Researcher: The target is a limonene-1,2-epoxide hydrolase domain-containing protein from Novosphingobium sp. PC22D, and the binder is a nanobody, numbered sequentially along its chain.

Target sequence: MKPPDERVALVEAFCEAWSGPDWERIEALLAAEILYLNGPLPPLRGHAAVMNYLQSAGPFDAVRWDILHIARRGDTVLTERVDRMWMDGRTVALPIMGAFRLENGLIAEWRDYFDLASYRAQQTAVD

Starting nanobody: QVQLVESGGGLVQPGGSLRLSCAASGINFEFSRVGWYRQAPGKQRELVARSKPDGNIIYADSVKGRFTISRDNDKSTVYLQMNSLKPEDTAVYYCNIYYVDASRGELEKSWGQGTQVTVSS

This is the structural model for those sequences.
Amino acid sequence: MKPPDERVALVEAFCEAWSGPDWERIEALLAAEILYLNGPLPPLRGHAAVMNYLQSAGPFDAVRWDILHIARRGDTVLTERVDRMWMDGRTVALPIMGAFRLENGLIAEWRDYFDLASYRAQQTAVD
Amino acid sequence: QVQLVESGGGLVQPGGSLRLSCAASGINFEFSRVGWYRQAPGKQRELVARSKPDGNIIYADSVKGRFTISRDNDKSTVYLQMNSLKPEDTAVYYCNIYYVDASRGELEKSWGQGTQVTVSS
Repeated sequence: MKPPDERVALVEAFCEAWSGPDWERIEALLAAEILYLNGPLPPLRGHAAVMNYLQSAGPFDAVRWDILHIARRGDTVLTERVDRMWMDGRTVALPIMGAFRLENGLIAEWRDYFDLASYRAQQTAVD
Repeated sequence: QVQLVESGGGLVQPGGSLRLSCAASGINFEFSRVGWYRQAPGKQRELVARSKPDGNIIYADSVKGRFTISRDNDKSTVYLQMNSLKPEDTAVYYCNIYYVDASRGELEKSWGQGTQVTVSS
């Protein structure tokens, strides 16, 4: 049995904090100079800019990020996940490949890759 | 298994100084966010100061320039140096730690039992 992988556990804790979302736990795991790449959108730099952006996406009825697979090489943790959001009676289930570079026990870089057209189509779908 | 023990509180006159300590055990302190909160009678608990593993520090506006948070990773201890104390600083002070529980993949939050600081003439 291998010891628990602390870097993997950090990214698992980050994804779990989105169940809520729990903004205090989310902010606690982000580095001061975090670089956030949200798919094809312009990158954001800095803890305040990233937190303001994330919080502007709500309000949510519920959020859950489901990790399908997770792996690590060096300081980078890779996830295959589905980010689920419930909002105004709409449901979004967005497949994402994510890459998280860790430094000093914090997320220093966060890069998500997903199909923006699929996301937009789900946002306009009527259940 | 995680334990936080605060010390250093007491009664001081306005303008005085105190140094609070919080010793942690049962966690990977070096990679934890550590902080101090306070709660005055009849008020909500509020952040005083916090320190992240990368050295990023935040202070409440009401204590900037008077209080200094610091950490000693070798001793697993976080400190709060409190200078120029005012009656408004009277409260129970709690240390607080966020840490990753690697076996559960969760960010856990732990509090100390609190230490009383009273600033009175």

Where does the nanobody sit?

Modeller: On a glutamate-rich patch of the target, formed by helical stretches around Ala9 and Ala28 and neighbouring loops. All structures and effects of edits here are inferred from computation, not measured. Each variant is compared with the template, the best design so far.

Researcher: Does N28D+S103D reduce the binder's predicted affinity?

Modeller: Yes, it reduces it. In CDR1, Asn28 hydrogen-bonds to target Glu6, whereas Asp28 finds no stable partner. CDR3 position 103 only grazes target Pro4 either way. Two added negative charges probably suit this acidic surface poorly, and the template stays.

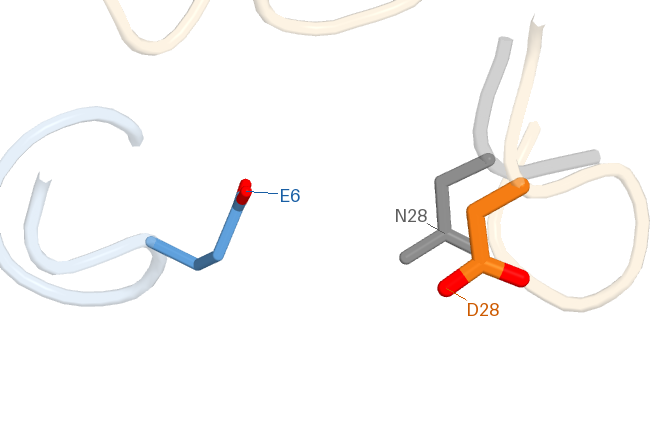
N28D beside target Glu6, with the old side chain gray, the new one orange and target residues blue. Dashes in these pictures mark polar contacts in a single prediction; only those that persist from model to model count as bonds in the text.

Researcher: True or false: F31L+A102V would boost affinity.

Modeller: True, predicted affinity goes up. CDR3's Ala102 touches only target Pro4, while the larger Val102 also reaches Glu6 and Ala9, plausibly filling spare room. In CDR1, Leu31 keeps Phe31's contact with target Asn104 but loses target Gly105. Binder Arg33 also trades its salt bridge to Glu27 for backbone hydrogen bonds. Neither edit can take sole credit, and both enter the template.

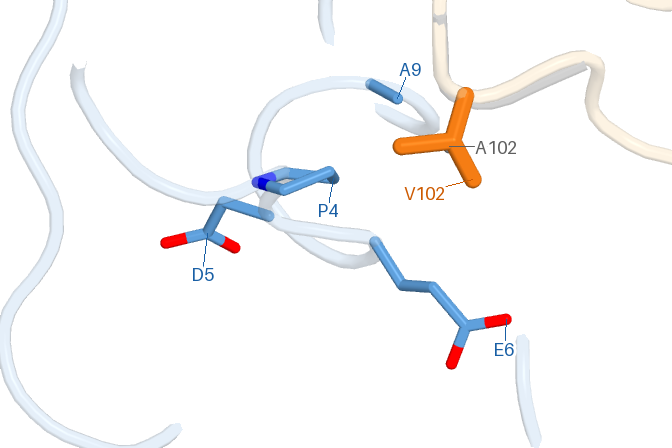
A102V with target Pro4, Asp5, Glu6 and Ala9.

Researcher: What would you expect I58V+V100F to do to binding strength?

Modeller: Probably weaken it greatly, as no reliable binding pose emerges. CDR2's Ile58 only brushes target Glu27, but CDR3's Val100 rests against target Ala9 and Leu10. An aromatic ring may be too large there.

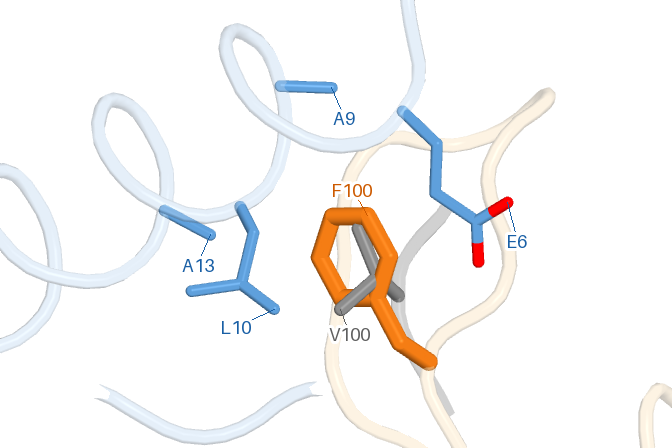
V100F with target Glu6, Ala9, Leu10 and Ala13.

Researcher: Does G105D+L107A leave binding intact?

Modeller: No, it severely impairs predicted binding, leaving the pose uncertain. In the template's CDR3, Gly105 forms a backbone-to-backbone hydrogen bond with target Ala13, and Leu107 lies against target Arg25 and Leu29 while bonding to Arg25 through its backbone. Aspartate could crowd the first contact, and alanine could hollow out the second.

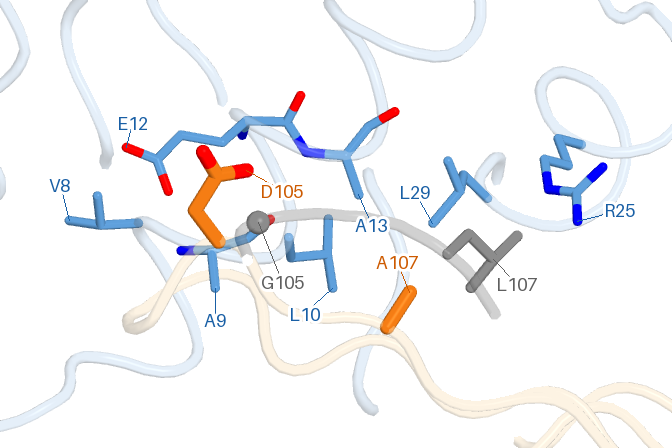
G105D+L107A, laid onto the template's pose, with target Ala9, Glu12, Ala13, Arg25 and Leu29.

Researcher: Does I58Q+G105L lower affinity?

Modeller: Yes, the prediction drops sharply, with no dependable pose. Binder Ile58 has little contact to lose, so I suspect position 105. Having no side chain, glycine can bring the loop close to the target helix, and leucine may prevent that.

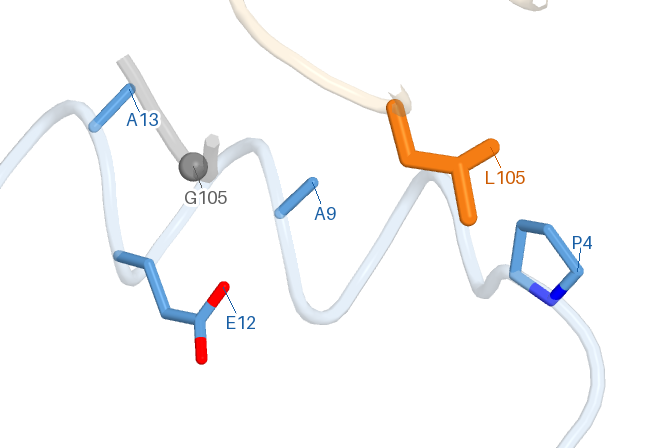
G105L, laid onto the template's pose, with target Pro4, Ala9, Glu12 and Ala13.

Researcher: True or false: P53R+G105R would raise affinity.

Modeller: False; predicted affinity falls steeply, and the complex is uncertain. CDR2's Pro53 normally nestles against target Asn104 and Leu106. Arginine might seem suited to an acidic target, but these long side chains replace two compact residues at close contacts, where fit may matter more than charge.

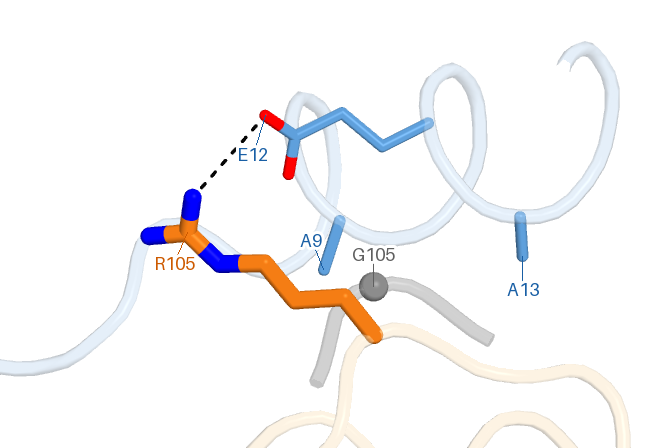
G105R with target Ala9, Glu12 and Ala13.

Researcher: What effect would you expect from R33L+D54S?

Modeller: Probably much weaker binding, with no trustworthy pose. CDR1's Arg33 hydrogen-bonds to the backbone of target Ala28 and Gly105, which a leucine side chain cannot do. CDR2's Asp54 bonds to the backbone of target Ala32 and touches Leu106, and serine may be too short for that. The two effects cannot be separated.

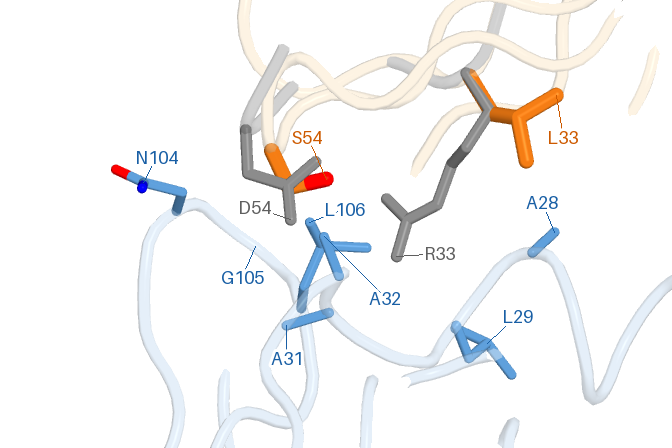
R33L+D54S, laid onto the template's pose, with target Ala28, Ala32, Gly105 and Leu106.

Researcher: Does binding survive R33Y+R50T intact?

Modeller: No, it is predicted to weaken. Tyr33 still leans on target Ala28 but lacks the arginine's hydrogen bonds. In CDR2, Thr50 gives up Arg50's salt bridge to target Glu27 and gains nothing steady. Removing two positive charges near glutamates may be the cost.

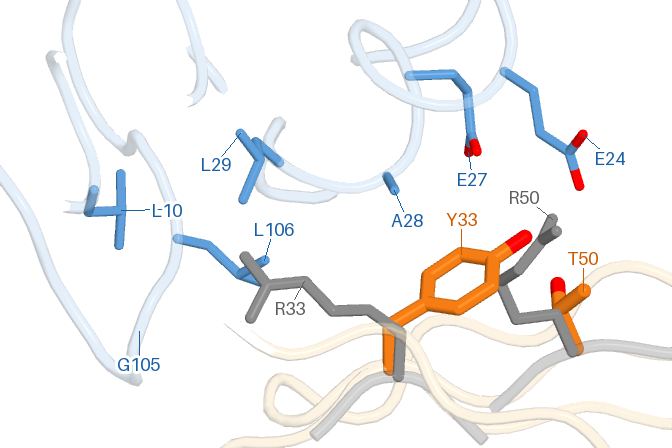
R33Y+R50T with target Glu24, Glu27, Ala28 and Gly105.

Researcher: Does K52V+G105Y reduce affinity?

Modeller: Yes, heavily in the prediction, and no convincing pose remains. CDR2's Lys52 forms a salt bridge with target Glu27 and hydrogen-bonds to His47 and the backbone of Glu27 and Leu30. Valine's side chain can make none of these bonds, while tyrosine adds bulk where the binder's glycine meets Ala13.

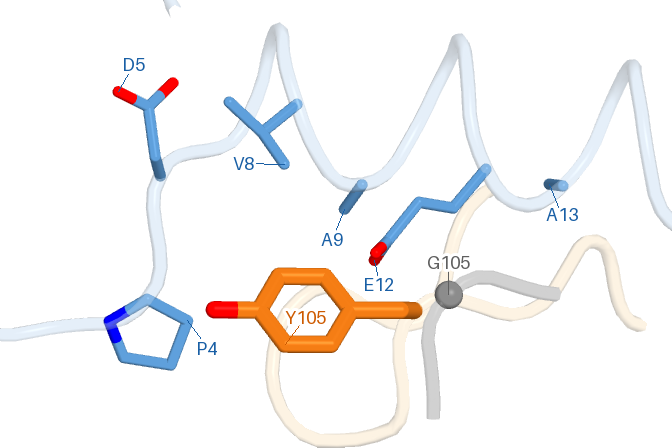
G105Y with target Val8, Ala9, Glu12 and Ala13.

Researcher: True or false: R33I+Y98L would increase affinity.

Modeller: True, modelled affinity rises, and this variant becomes the template. Ile33 keeps the contact with target Ala28 without Arg33's hydrogen bonds. CDR3's Tyr98 bonds to target Glu24 and lies against Glu24 and Arg25, whereas Leu98 just skims Ala28. Binder Tyr37 loses its bond to Glu24 too. Binder Lys52 lets go of His47 but gains Leu106 and the Ala28 backbone.

With so much lost, the contacts do not readily explain the gain. Perhaps the two smaller nonpolar side chains together let the surfaces settle better.

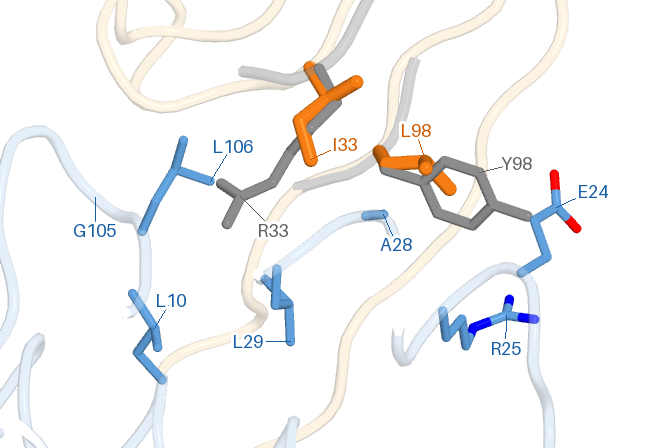
R33I+Y98L with target Glu24, Arg25, Ala28 and Leu29.

Researcher: How would you expect R50V+V100N to affect binding?

Modeller: Probably weaken it drastically; the pose becomes unreliable. Valine cannot replace Arg50's salt bridge to target Glu27. Asparagine is close in size to Val100, but puts a polar amide against the nonpolar target Ala9 and Leu10.

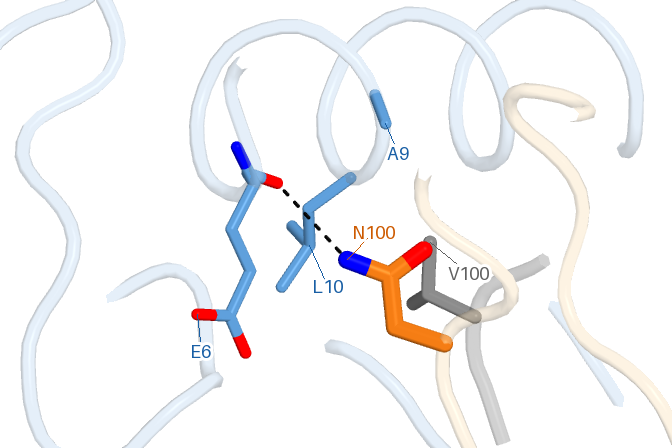
V100N with target Glu6, Ala9 and Leu10.

Researcher: Does N28Y+V100W leave binding intact?

Modeller: No, predicted binding is far poorer, with no credible pose. Binder Asn28 now hardly reaches target Glu6, so the likelier cause is tryptophan, which may be much too large for valine's place against Ala9 and Leu10.

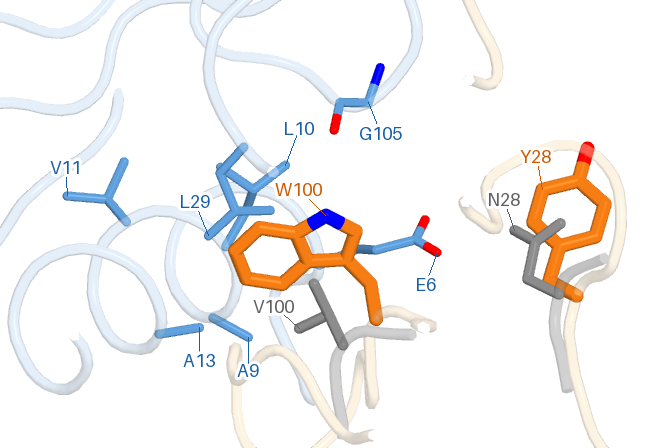
V100W+N28Y, laid onto the template's pose, with target Glu6, Ala9, Leu10 and Ala13.

Researcher: Does K52R+G105P cut affinity?

Modeller: Yes, the expected loss is large. Arg52 keeps hydrogen bonds to the backbone of target Glu27 and Leu30 and adds one to His47, but loses the salt bridge and the Ala28 and Leu106 contacts. Pro105 touches target Ala9 and Glu12, yet the bond to Ala13 disappears, possibly because proline has no backbone NH and stiffens the loop.

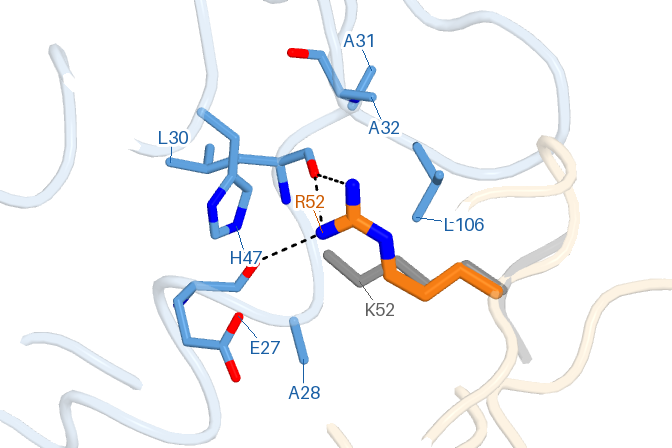
K52R with target Glu27, Ala28, Leu30, His47 and Leu106.

Researcher: True or false: K52H+G105P would boost affinity.

Modeller: False; computed affinity goes far down. His52, shorter than lysine and mostly uncharged, keeps only a contact with target Ala28. Pro105 merely brushes target Glu12, Ala13 and Glu16. Binder Tyr37 and Arg50 pick up bonds to target Glu24, apparently too little to compensate.

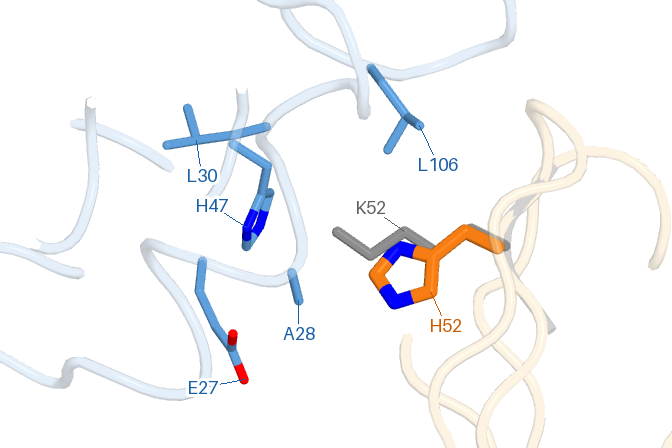
K52H with target Glu27, Ala28, Leu30, His47 and Leu106.

Researcher: What would D54Y+G105D be expected to do?

Modeller: Probably weaken binding greatly, since no pose can be trusted. Tyrosine may disrupt Asp54's bond to the target Ala32 backbone, and Asp105 would bring both a side chain and a negative charge near target Glu12.

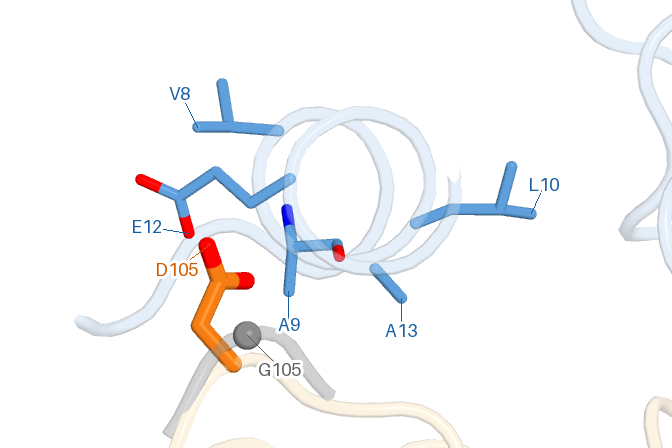
G105D, laid onto the template's pose, with target Ala9, Glu12 and Ala13.

Researcher: Does K52F+V100I preserve binding?

Modeller: No, it impairs predicted binding. Ile100 keeps valine's contacts with target Ala9 and Leu10. Phe52 still touches target Ala28 and Leu106 but loses all of lysine's polar bonds, which seems the likelier cause. New bonds from binder Tyr37 and Arg50 to target Glu24 do not make up the difference, and the template stays.

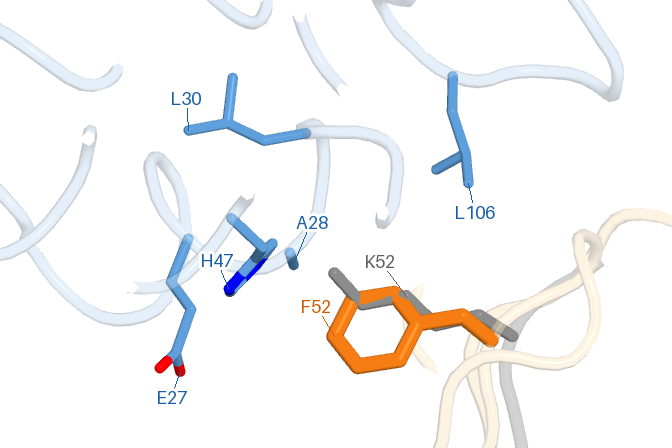
K52F with target Glu27, Ala28, Leu30, His47 and Leu106.

Researcher: Which design is best overall?

Modeller: The one carrying F31L+R33I+Y98L+A102V. It is predicted to bind far better than the starting nanobody, with a confidently modelled interface.

Final nanobody: QVQLVESGGGLVQPGGSLRLSCAASGINFELSIVGWYRQAPGKQRELVARSKPDGNIIYADSVKGRFTISRDNDKSTVYLQMNSLKPEDTAVYYCNILYVDVSRGELEKSWGQGTQVTVSS

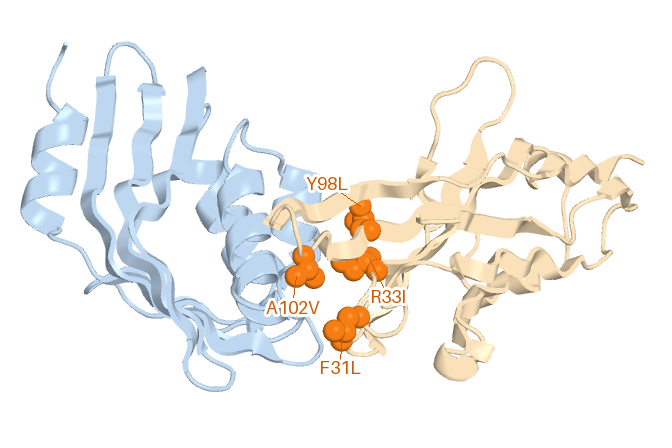
The whole final complex, with the target pale blue, the binder pale orange and side chains that differ from the start as orange spheres.

Researcher: What does this target want from a binder?

Modeller: Because the edits come in pairs, individual roles are inferences. In CDR2, the predictions favor positive Arg50 and Lys52 facing target Glu27, with the lysine also bonding to the backbone of Glu27, Ala28 and Leu30. Beside them, they favor compact Pro53 against target Leu106 and Asp54 bonding to the Ala32 backbone.

Elsewhere they favor modest nonpolar side chains: Ile33 on target Ala28, paired with Leu98; Val100 on Ala9 and Leu10; Val102 on Pro4, Glu6 and Ala9; and Leu107 on Arg25 and Leu29. Binder Gly105 supplies the backbone bond to target Ala13, and Lys109 a salt bridge to Glu24.

They argue against replacing binder Gly105, since every variant that does so fares far worse, whatever its partner edit. They also disfavor aromatic or polar residues at 100, replacing Lys52 even with arginine, giving up Arg50, and adding negative charge near the target's glutamates.